# Reading a Greasy Patch Ringed by Positive Charge

How does a small helical protein hold a surface that is oily in the middle and positively charged around the edge? The target here is a PadR family transcriptional regulator from Mycoplasmatota, and its site poses that problem. Aromatic and aliphatic side chains call for nonpolar partners, while nearby lysines and arginines call for acidic ones. A binder must serve both without crowding either.

The binder is a 74-residue minibinder that meets the target through two helices, called helix 1 and helix 2. In each trial, changes are made to the best design so far, the reference. Every structure and every outcome below is computed; nothing has been measured in a laboratory.

Target sequence: MNTQMKKGIVELCIMKLIQHKKSSTFEILSKMKNLEVSENTIYPILRRLYSDGFLKQEKANNEVGAPRKYYDLTDRGLEQLNLLMGEWEEFTHSVNQILKGENHE

Starting binder, the first reference: GLSPDEREAKMSQVHDEAGVLQDEFDARAAKRKAAAKGKLGDEEFEEYKEQIEQELMAMLKPFFKAKKEEIDAQ

The predicted pose of the binder on its target:
């Protein structure tokens, strides 16, 4: 799978994980380890989602440790995620029609 | 060695440092892209942007490797 396809899939996965639960960099990397994509691929994408205004960082205080930084979606981020989800659903539907031979509805 | 919490705290500092490195790289990359825009055809410009992305990943790979080795040695 080429770099551009991996980038798009990684972006979608990162944003979906954060939509489900706001997450630290560490948690995102841990949850994505099963995709067999390296940290040096995931991290730049995550950082750019933040820098481009699709994510925001929040600090969580607790009584026993240093504050952790968590990512959450901005309104722009949620809008972008919905767009990417729609594109993914259309793409995978089209691919599945070809792979399964579902061309005679 | 380090406890799991101590390792996570050190990795958090590594990620903060990586963020600074990438922000600096992206600022320089923005200038490179601006200088190249209009001088390249659309396809060539997209290939140039992809090359810049690969340079970033190539810079970060040894950085993360070295930092993890330092942490694992503690």
């Amino acid at each position: 799978m080429n770099t551009q396809m991996k980038k798009g899939i990684v972006e979608l996965c990162i944003m979906k994980l954060i939509q489900h639960k706001k997450s630290s960099t560490f948690e995102i990397l841990s949850k994505m380890k099963n995709l067999e994509v390296s940290e040096n691929t995931i991290y730049p994408i995550l950082r750019r989602l933040y820098s481009d205004g699709f994510l925001k960082q929040e600090k969580a205080n607790n009584e026993v440790g240093a504050p952790r930084k968590y990512y959450d979606l901005t309104d722009r981020g949620l809008e972008q995620l919905n767009l990417l989800m729609g594109e993914w659903e259309e793409f995978t539907h089209s691919v599945n029609q070809i792979l399964k031979g579902e061309n005679h509805e | 060695g380090l406890s799991p919490d101590e390792r996570e705290a050190k990795m958090s500092q590594v990620h903060d440092e990586a963020g600074v490195l990438q922000d600096e790289f992206d600022a320089r990359a923005a200038k490179r892209k601006a200088a190249a825009k209009g001088k390249l055809g659309d396809e060539e410009f997209e290939e140039y942007k992809e090359q810049i992305e690969q340079e970033l990943m190539a810079m970060l790979k040894p950085f993360f490797k070295a930092k993890k080795e330092e942490i694992d040695a503690q």

## Trial 1: D16E/E53A

What happens when D16 on helix 1 gains a slightly longer acidic side chain and E53 on helix 2 loses its charge?

Result: The pair is predicted to be strongly deleterious, so the reference stays. In the reference, the binder's D16 forms a salt bridge with the target's K69, and E53 forms one with R48. The variant has no dependable modelled pose, so its contacts can't be read. Alanine cannot replace E53's charge, which may contribute, but the two changes are not separated.

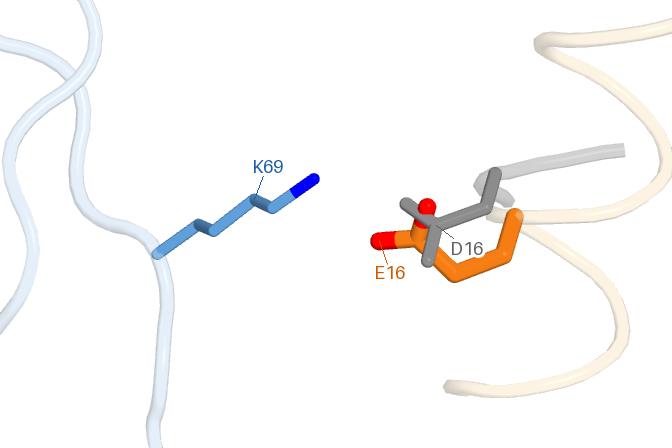
Close-up of D16E, with the old side chain in gray, the new one in orange and the target's K69 in blue. Each close-up shows one of several predicted models, with close polar atoms joined by dashes; only those that persist from model to model count as bonds in the text.

## Trial 2: D26E/E50S

Does it matter if D26 on helix 1 becomes glutamate while E50 on helix 2 becomes a small serine?

Result: The changes are predicted to be neutral, and the reference is kept. E26 preserves the salt bridge to the target's R48, plausibly because the acidic charge is unchanged. E50 rests against the target's T3, which S50 only grazes, so that contact seems to matter little.

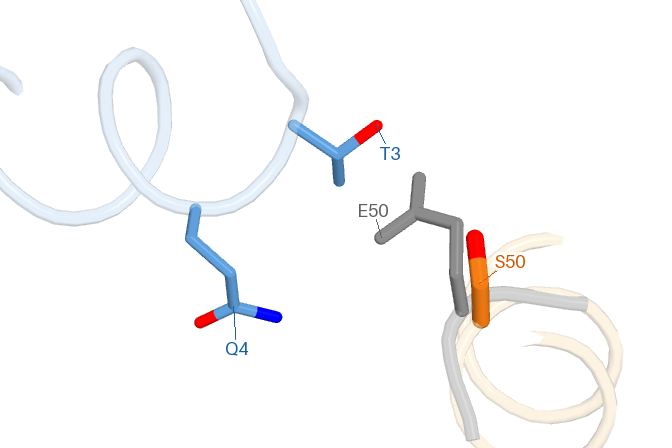
Close-up of E50S, with the target's T3 and Q4.

## Trial 3: H15F/M57R

What if H15 on helix 1 becomes a nonpolar aromatic, and M57 on helix 2 becomes a charged arginine?

Result: The modelled interface improves, and this design becomes the reference. H15 touches the target's T25 and hydrogen-bonds to E39. F15 gives up that hydrogen bond but reaches T25, F26, L29 and Y43, while its backbone still hydrogen-bonds to Y43. R57 stays against T41, as M57 did. The likelier source of the gain is F15's nonpolar ring among nonpolar neighbors, though the trial does not isolate it.

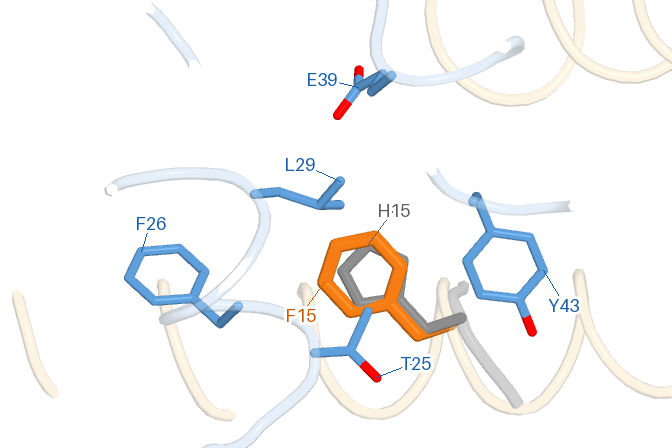
Close-up of H15F, with the target's T25, F26, L29, E39 and Y43.

## Trial 4: E8Q/Q22I

Can helix 1 afford to lose a charge at E8 and a polar group at Q22?

Result: Yes, according to the model: the pair is expected to enhance affinity and is carried forward as the reference. E8 gives up its salt bridge to the target's R68, and Q8 merely brushes F26 and K33. Q22's side chain had hydrogen-bonded to the backbone of P44; I22 instead lies against Y43. The binder also shifts. S12 now meets F26 and hydrogen-bonds to R68, F15 adds E39, and D16 loses its salt bridge to K69. Nonpolar I22 probably suits the ring of Y43, but the shift and the paired change blur the credit.

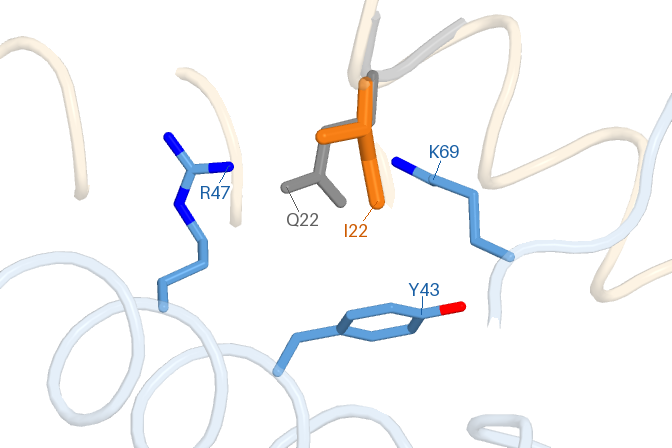
Close-up of Q22I, with the old binder laid onto the new pose and the target's Y43, R47 and K69.

## Trial 5: S12D/P62E

Would an acid at S12 on helix 1 exploit the nearby positive charge, with P62 on helix 2 also made acidic?

Result: The pair is predicted to bind much more weakly, and the reference stands. D12 only skims the target's P67, R68 and K69, without the hydrogen bond S12 makes to R68. The pose moves: D16 regains its salt bridge to K69, but M11 and F15 both leave F26. Position 62 has no steady target contact before or after. Charge attraction alone evidently does not make up for the lost contacts.

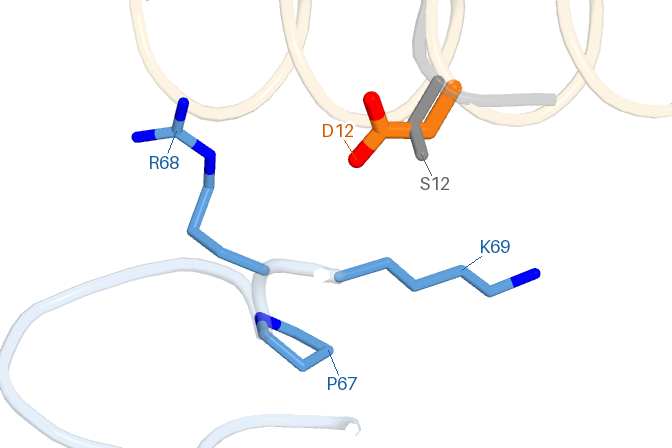
Close-up of S12D, with the old binder laid onto the new pose and the target's P67, R68 and K69.

## Trial 6: E17D/F64H

What follows from shortening the acid at E17 on helix 1 and swapping F64 on helix 2 for histidine?

Result: The modelled interface deteriorates sharply, so the reference is unchanged. In the reference, E17 scarcely meets the target's A66, while F64 lies against E39 and Y43. The variant yields no trustworthy pose, and the known contacts do not show which change is to blame.

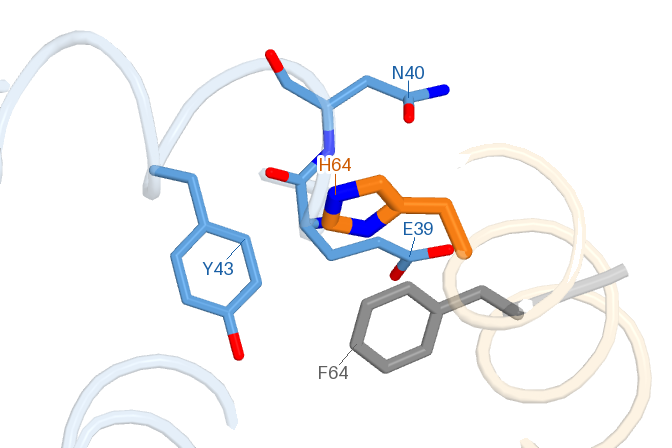
Close-up of F64H, with the variant laid onto the earlier design's pose and the target's E39, N40 and Y43.

## Trial 7: S12T/I22M

Can helix 1 take a bulkier hydroxyl residue at S12 and a longer nonpolar one at I22?

Result: This is predicted to be strongly deleterious, and the reference remains. T12 just grazes the target's F26 and R68, losing the hydrogen bond to R68. M22 keeps Y43 and adds R47. Elsewhere, M11 leaves F26 and E53 loses its salt bridge to R47. Threonine's extra bulk may be what disturbs position 12, though I22M could share the blame.

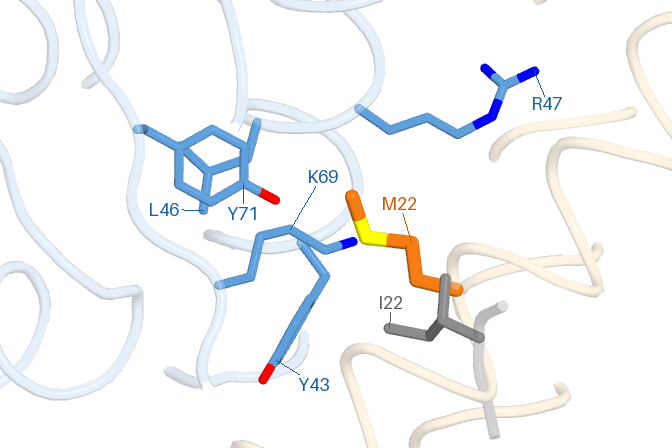
Close-up of I22M, with the target's Y43, L46, R47, K69 and Y71.

## Trial 8: F15W/G19A

If an aromatic works at F15, does a larger one work better, with G19 on the same helix enlarged to alanine?

Result: No; the pair is expected to reduce affinity greatly, and the reference holds. W15 still touches the target's T25, F26, L29 and Y43 but loses E39. A19 gains a contact with K69. On helix 2, L60 loses Y43, and F64 loses both E39 and Y43. Added bulk on helix 1 may disturb helix 2's contacts, but either change could supply it.

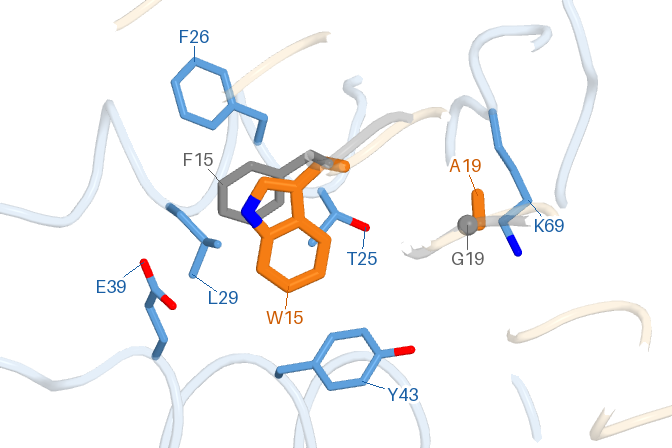
Close-up of F15W and G19A, with the target's T25, F26, L29, E39, Y43 and K69.

## Trial 9: S12D/F15Y

Does a hydroxyl on the ring at F15 help when S12 is again made acidic?

Result: The pair is predicted to be deleterious, leaving the reference in place. Y15 gains hydrogen bonds, to the target's E39 and, through its backbone, to Y43, but it leaves F26. D12 only brushes F26 and R68. The pose shifts, M11 also loses F26, and D16 trades its contacts with N62 and A66 for a salt bridge to K69. The new polar contacts apparently do not repay the lost contact with F26.

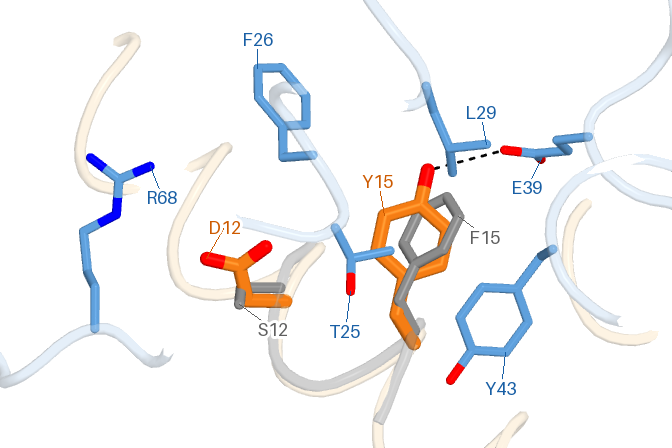
Close-up of F15Y and S12D, with the old binder laid onto the new pose and the target's T25, F26, L29, E39, Y43 and R68.

## Trial 10: D16N/V20T

What if D16 keeps its approximate size but loses its charge, while V20, also on helix 1, becomes polar?

Result: The design is predicted to bind far more weakly, and the reference stays. D16 hydrogen-bonds to the target's N62, touches A66 and forms a salt bridge with R68; V20 barely meets A66 and P67. No reliable pose emerges for the variant. Neutral asparagine cannot form that salt bridge, a plausible reason for the loss.

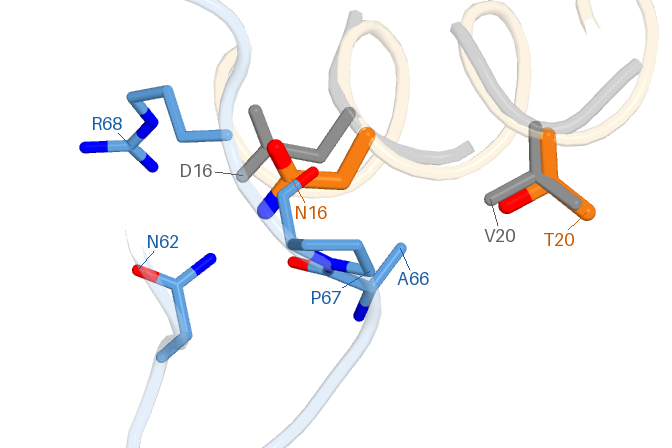
Close-up of D16N and V20T, with the variant laid onto the earlier design's pose and the target's N62, A66, P67 and R68.

## Trial 11: R57M/F64H

On helix 2, what happens if position 57 returns to methionine and F64 becomes histidine?

Result: The modelled interface improves, and this design becomes the reference. R57 touches only the target's P44, whereas M57 reaches N40, Y43 and P44. H64 keeps E39 and Y43 and adds a hydrogen bond to Y43. Uncharged M57 likely suits this surface better than arginine, but credit is shared. F64H also appeared in the failed E17D pair, so histidine itself is not ruled out by that failure.

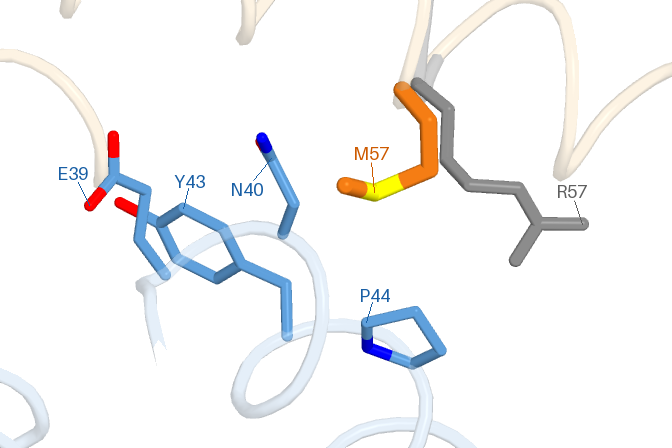
Close-up of R57M, with the target's E39, N40, Y43 and P44.

## Trial 12: E17G/I22L

Can helix 1 lose the side chain at E17 while I22 becomes its isomer, leucine?

Result: The pair is predicted to be strongly deleterious, so the reference is retained. E17 hardly touches the target's A66, and I22 lies against Y43. The variant has no dependable pose, and these contacts do not explain so large a loss.

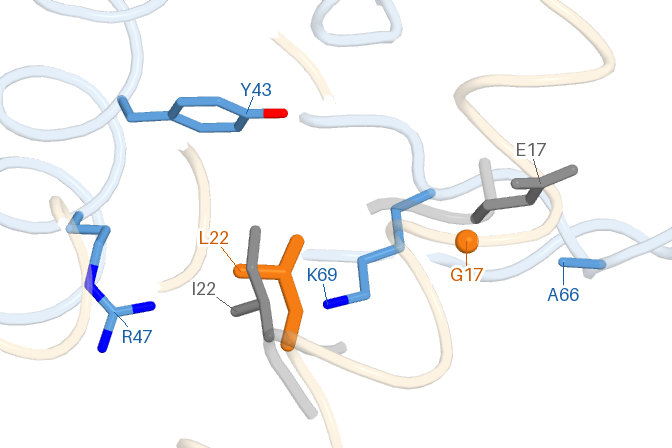
Close-up of I22L and E17G, with the variant laid onto the earlier design's pose and the target's Y43, R47, A66 and K69.

## Trial 13: D16Q/V20R

Will a longer, neutral side chain serve at D16 if V20 becomes positively charged?

Result: The modelled interface deteriorates badly, and the reference is kept. Q16 turns to the target's F26, abandoning N62, A66 and the salt bridge to R68. R20 finds no steady contact. M11 loses F26, S12 loses its hydrogen bond to R68, and F15 loses T25. The missing negative charge at position 16 is a likely contributor.

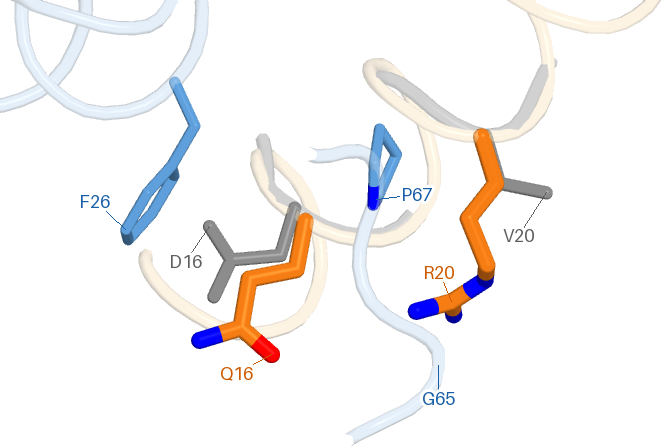
Close-up of D16Q and V20R, with the old binder laid onto the new pose and the target's F26, G65 and P67.

## Trial 14: Q8K/L56I

How sensitive are Q8 on helix 1 and L56 on helix 2 to a new charge and a new nonpolar shape?

Result: The changes are predicted to be neutral, and the reference does not change. K8 still rests against the target's F26, and I56 against R47. Isoleucine is about as large and nonpolar as leucine, which fits the unchanged contact.

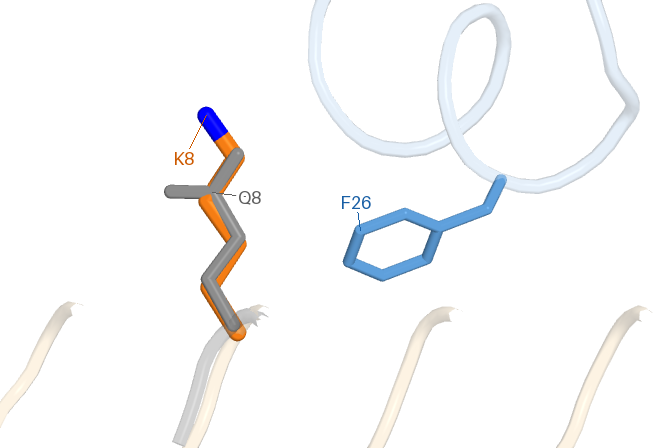
Close-up of Q8K, with the target's F26.

## Trial 15: S12G/D26Q

What is lost if S12 gives up its side chain and D26 its charge, both on helix 1?

Result: The pair is expected to reduce affinity, and the reference remains. G12 only grazes the target's F26 and R68, without the hydrogen bond to R68. Q26 brushes R47, where D26 had formed a salt bridge. Neither replacement has the polar or charged group it would need, so both may contribute.

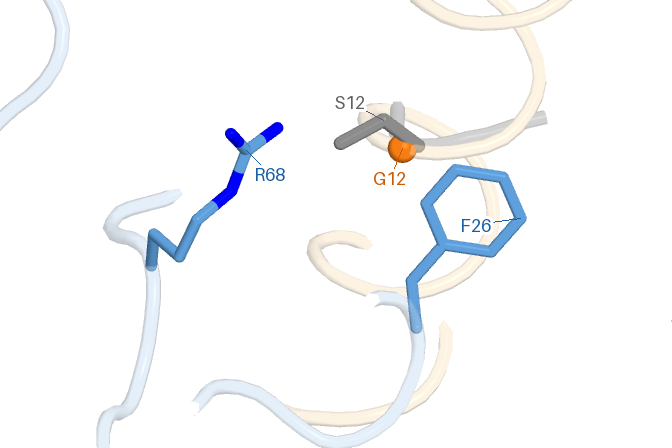
Close-up of S12G, with the target's F26 and R68.

## Trial 16: Q8E/D23E

Does restoring the acid at position 8 help, with D23 on helix 1 lengthened to glutamate?

Result: This is predicted to be neutral, so the reference stands. E8 keeps contact with the target's F26. D23 has salt bridges to K59 and K69, and E23 retains only the one to K59. Keeping the negative charge may be enough here.

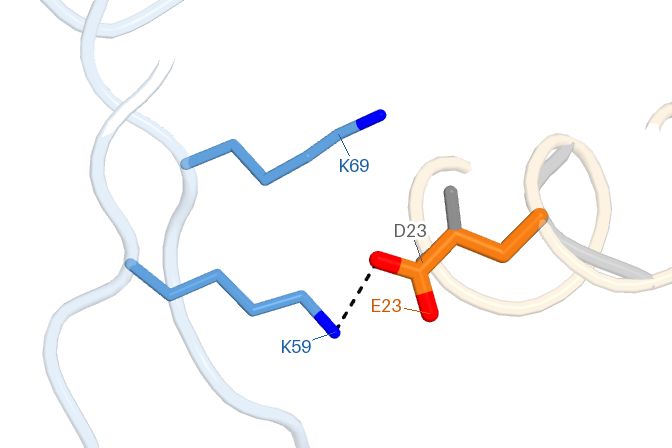
Close-up of D23E, with the target's K59 and K69.

## The design that remains

The overall best is the reference set by R57M/F64H. It differs from the start by E8Q, H15F, Q22I and F64H, with M57 back to its original identity. It is predicted to bind far more tightly than the starting design.

Final binder: GLSPDERQAKMSQVFDEAGVLIDEFDARAAKRKAAAKGKLGDEEFEEYKEQIEQELMAMLKPFHKAKKEEIDAQ

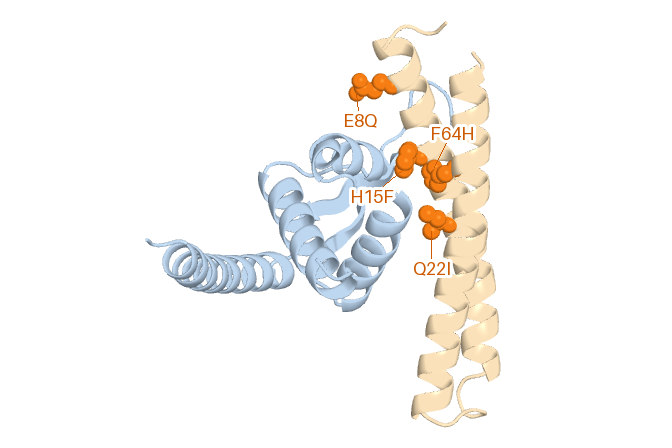
The whole final complex, with the target in pale blue, the binder in pale orange and the side chains that differ from the start as orange spheres.

## What this target wants from a binder

The predictions favor a nonpolar aromatic at binder position 15, against the target's T25, F26, L29 and Y43. Phenylalanine is the best supported choice; the tryptophan and tyrosine versions both lose, though each has a partner change. Position 12 favors small, polar serine, which meets F26 and R68. Aspartate, threonine and glycine all lose that hydrogen bond, and every design carrying them falls behind.

Acids suit the positive rim. D16 looks the most demanding, since glutamate, asparagine and glutamine all come with large predicted losses, always alongside another change. At positions 23 and 26, glutamate appears to be tolerated; neutral glutamine at 26 appears in a weaker design.

Around Y43, the predictions favor isoleucine at 22, methionine at 57 and histidine at 64, although none of these is tested alone. Positions 8 and 56 look forgiving. Position 17 calls for caution: both designs that alter it fail, for reasons its slight contact does not reveal.

What to avoid, then, is removing acids that face lysine or arginine, adding bulk at 12 or 15, and trading contact with F26 for extra polar bonds.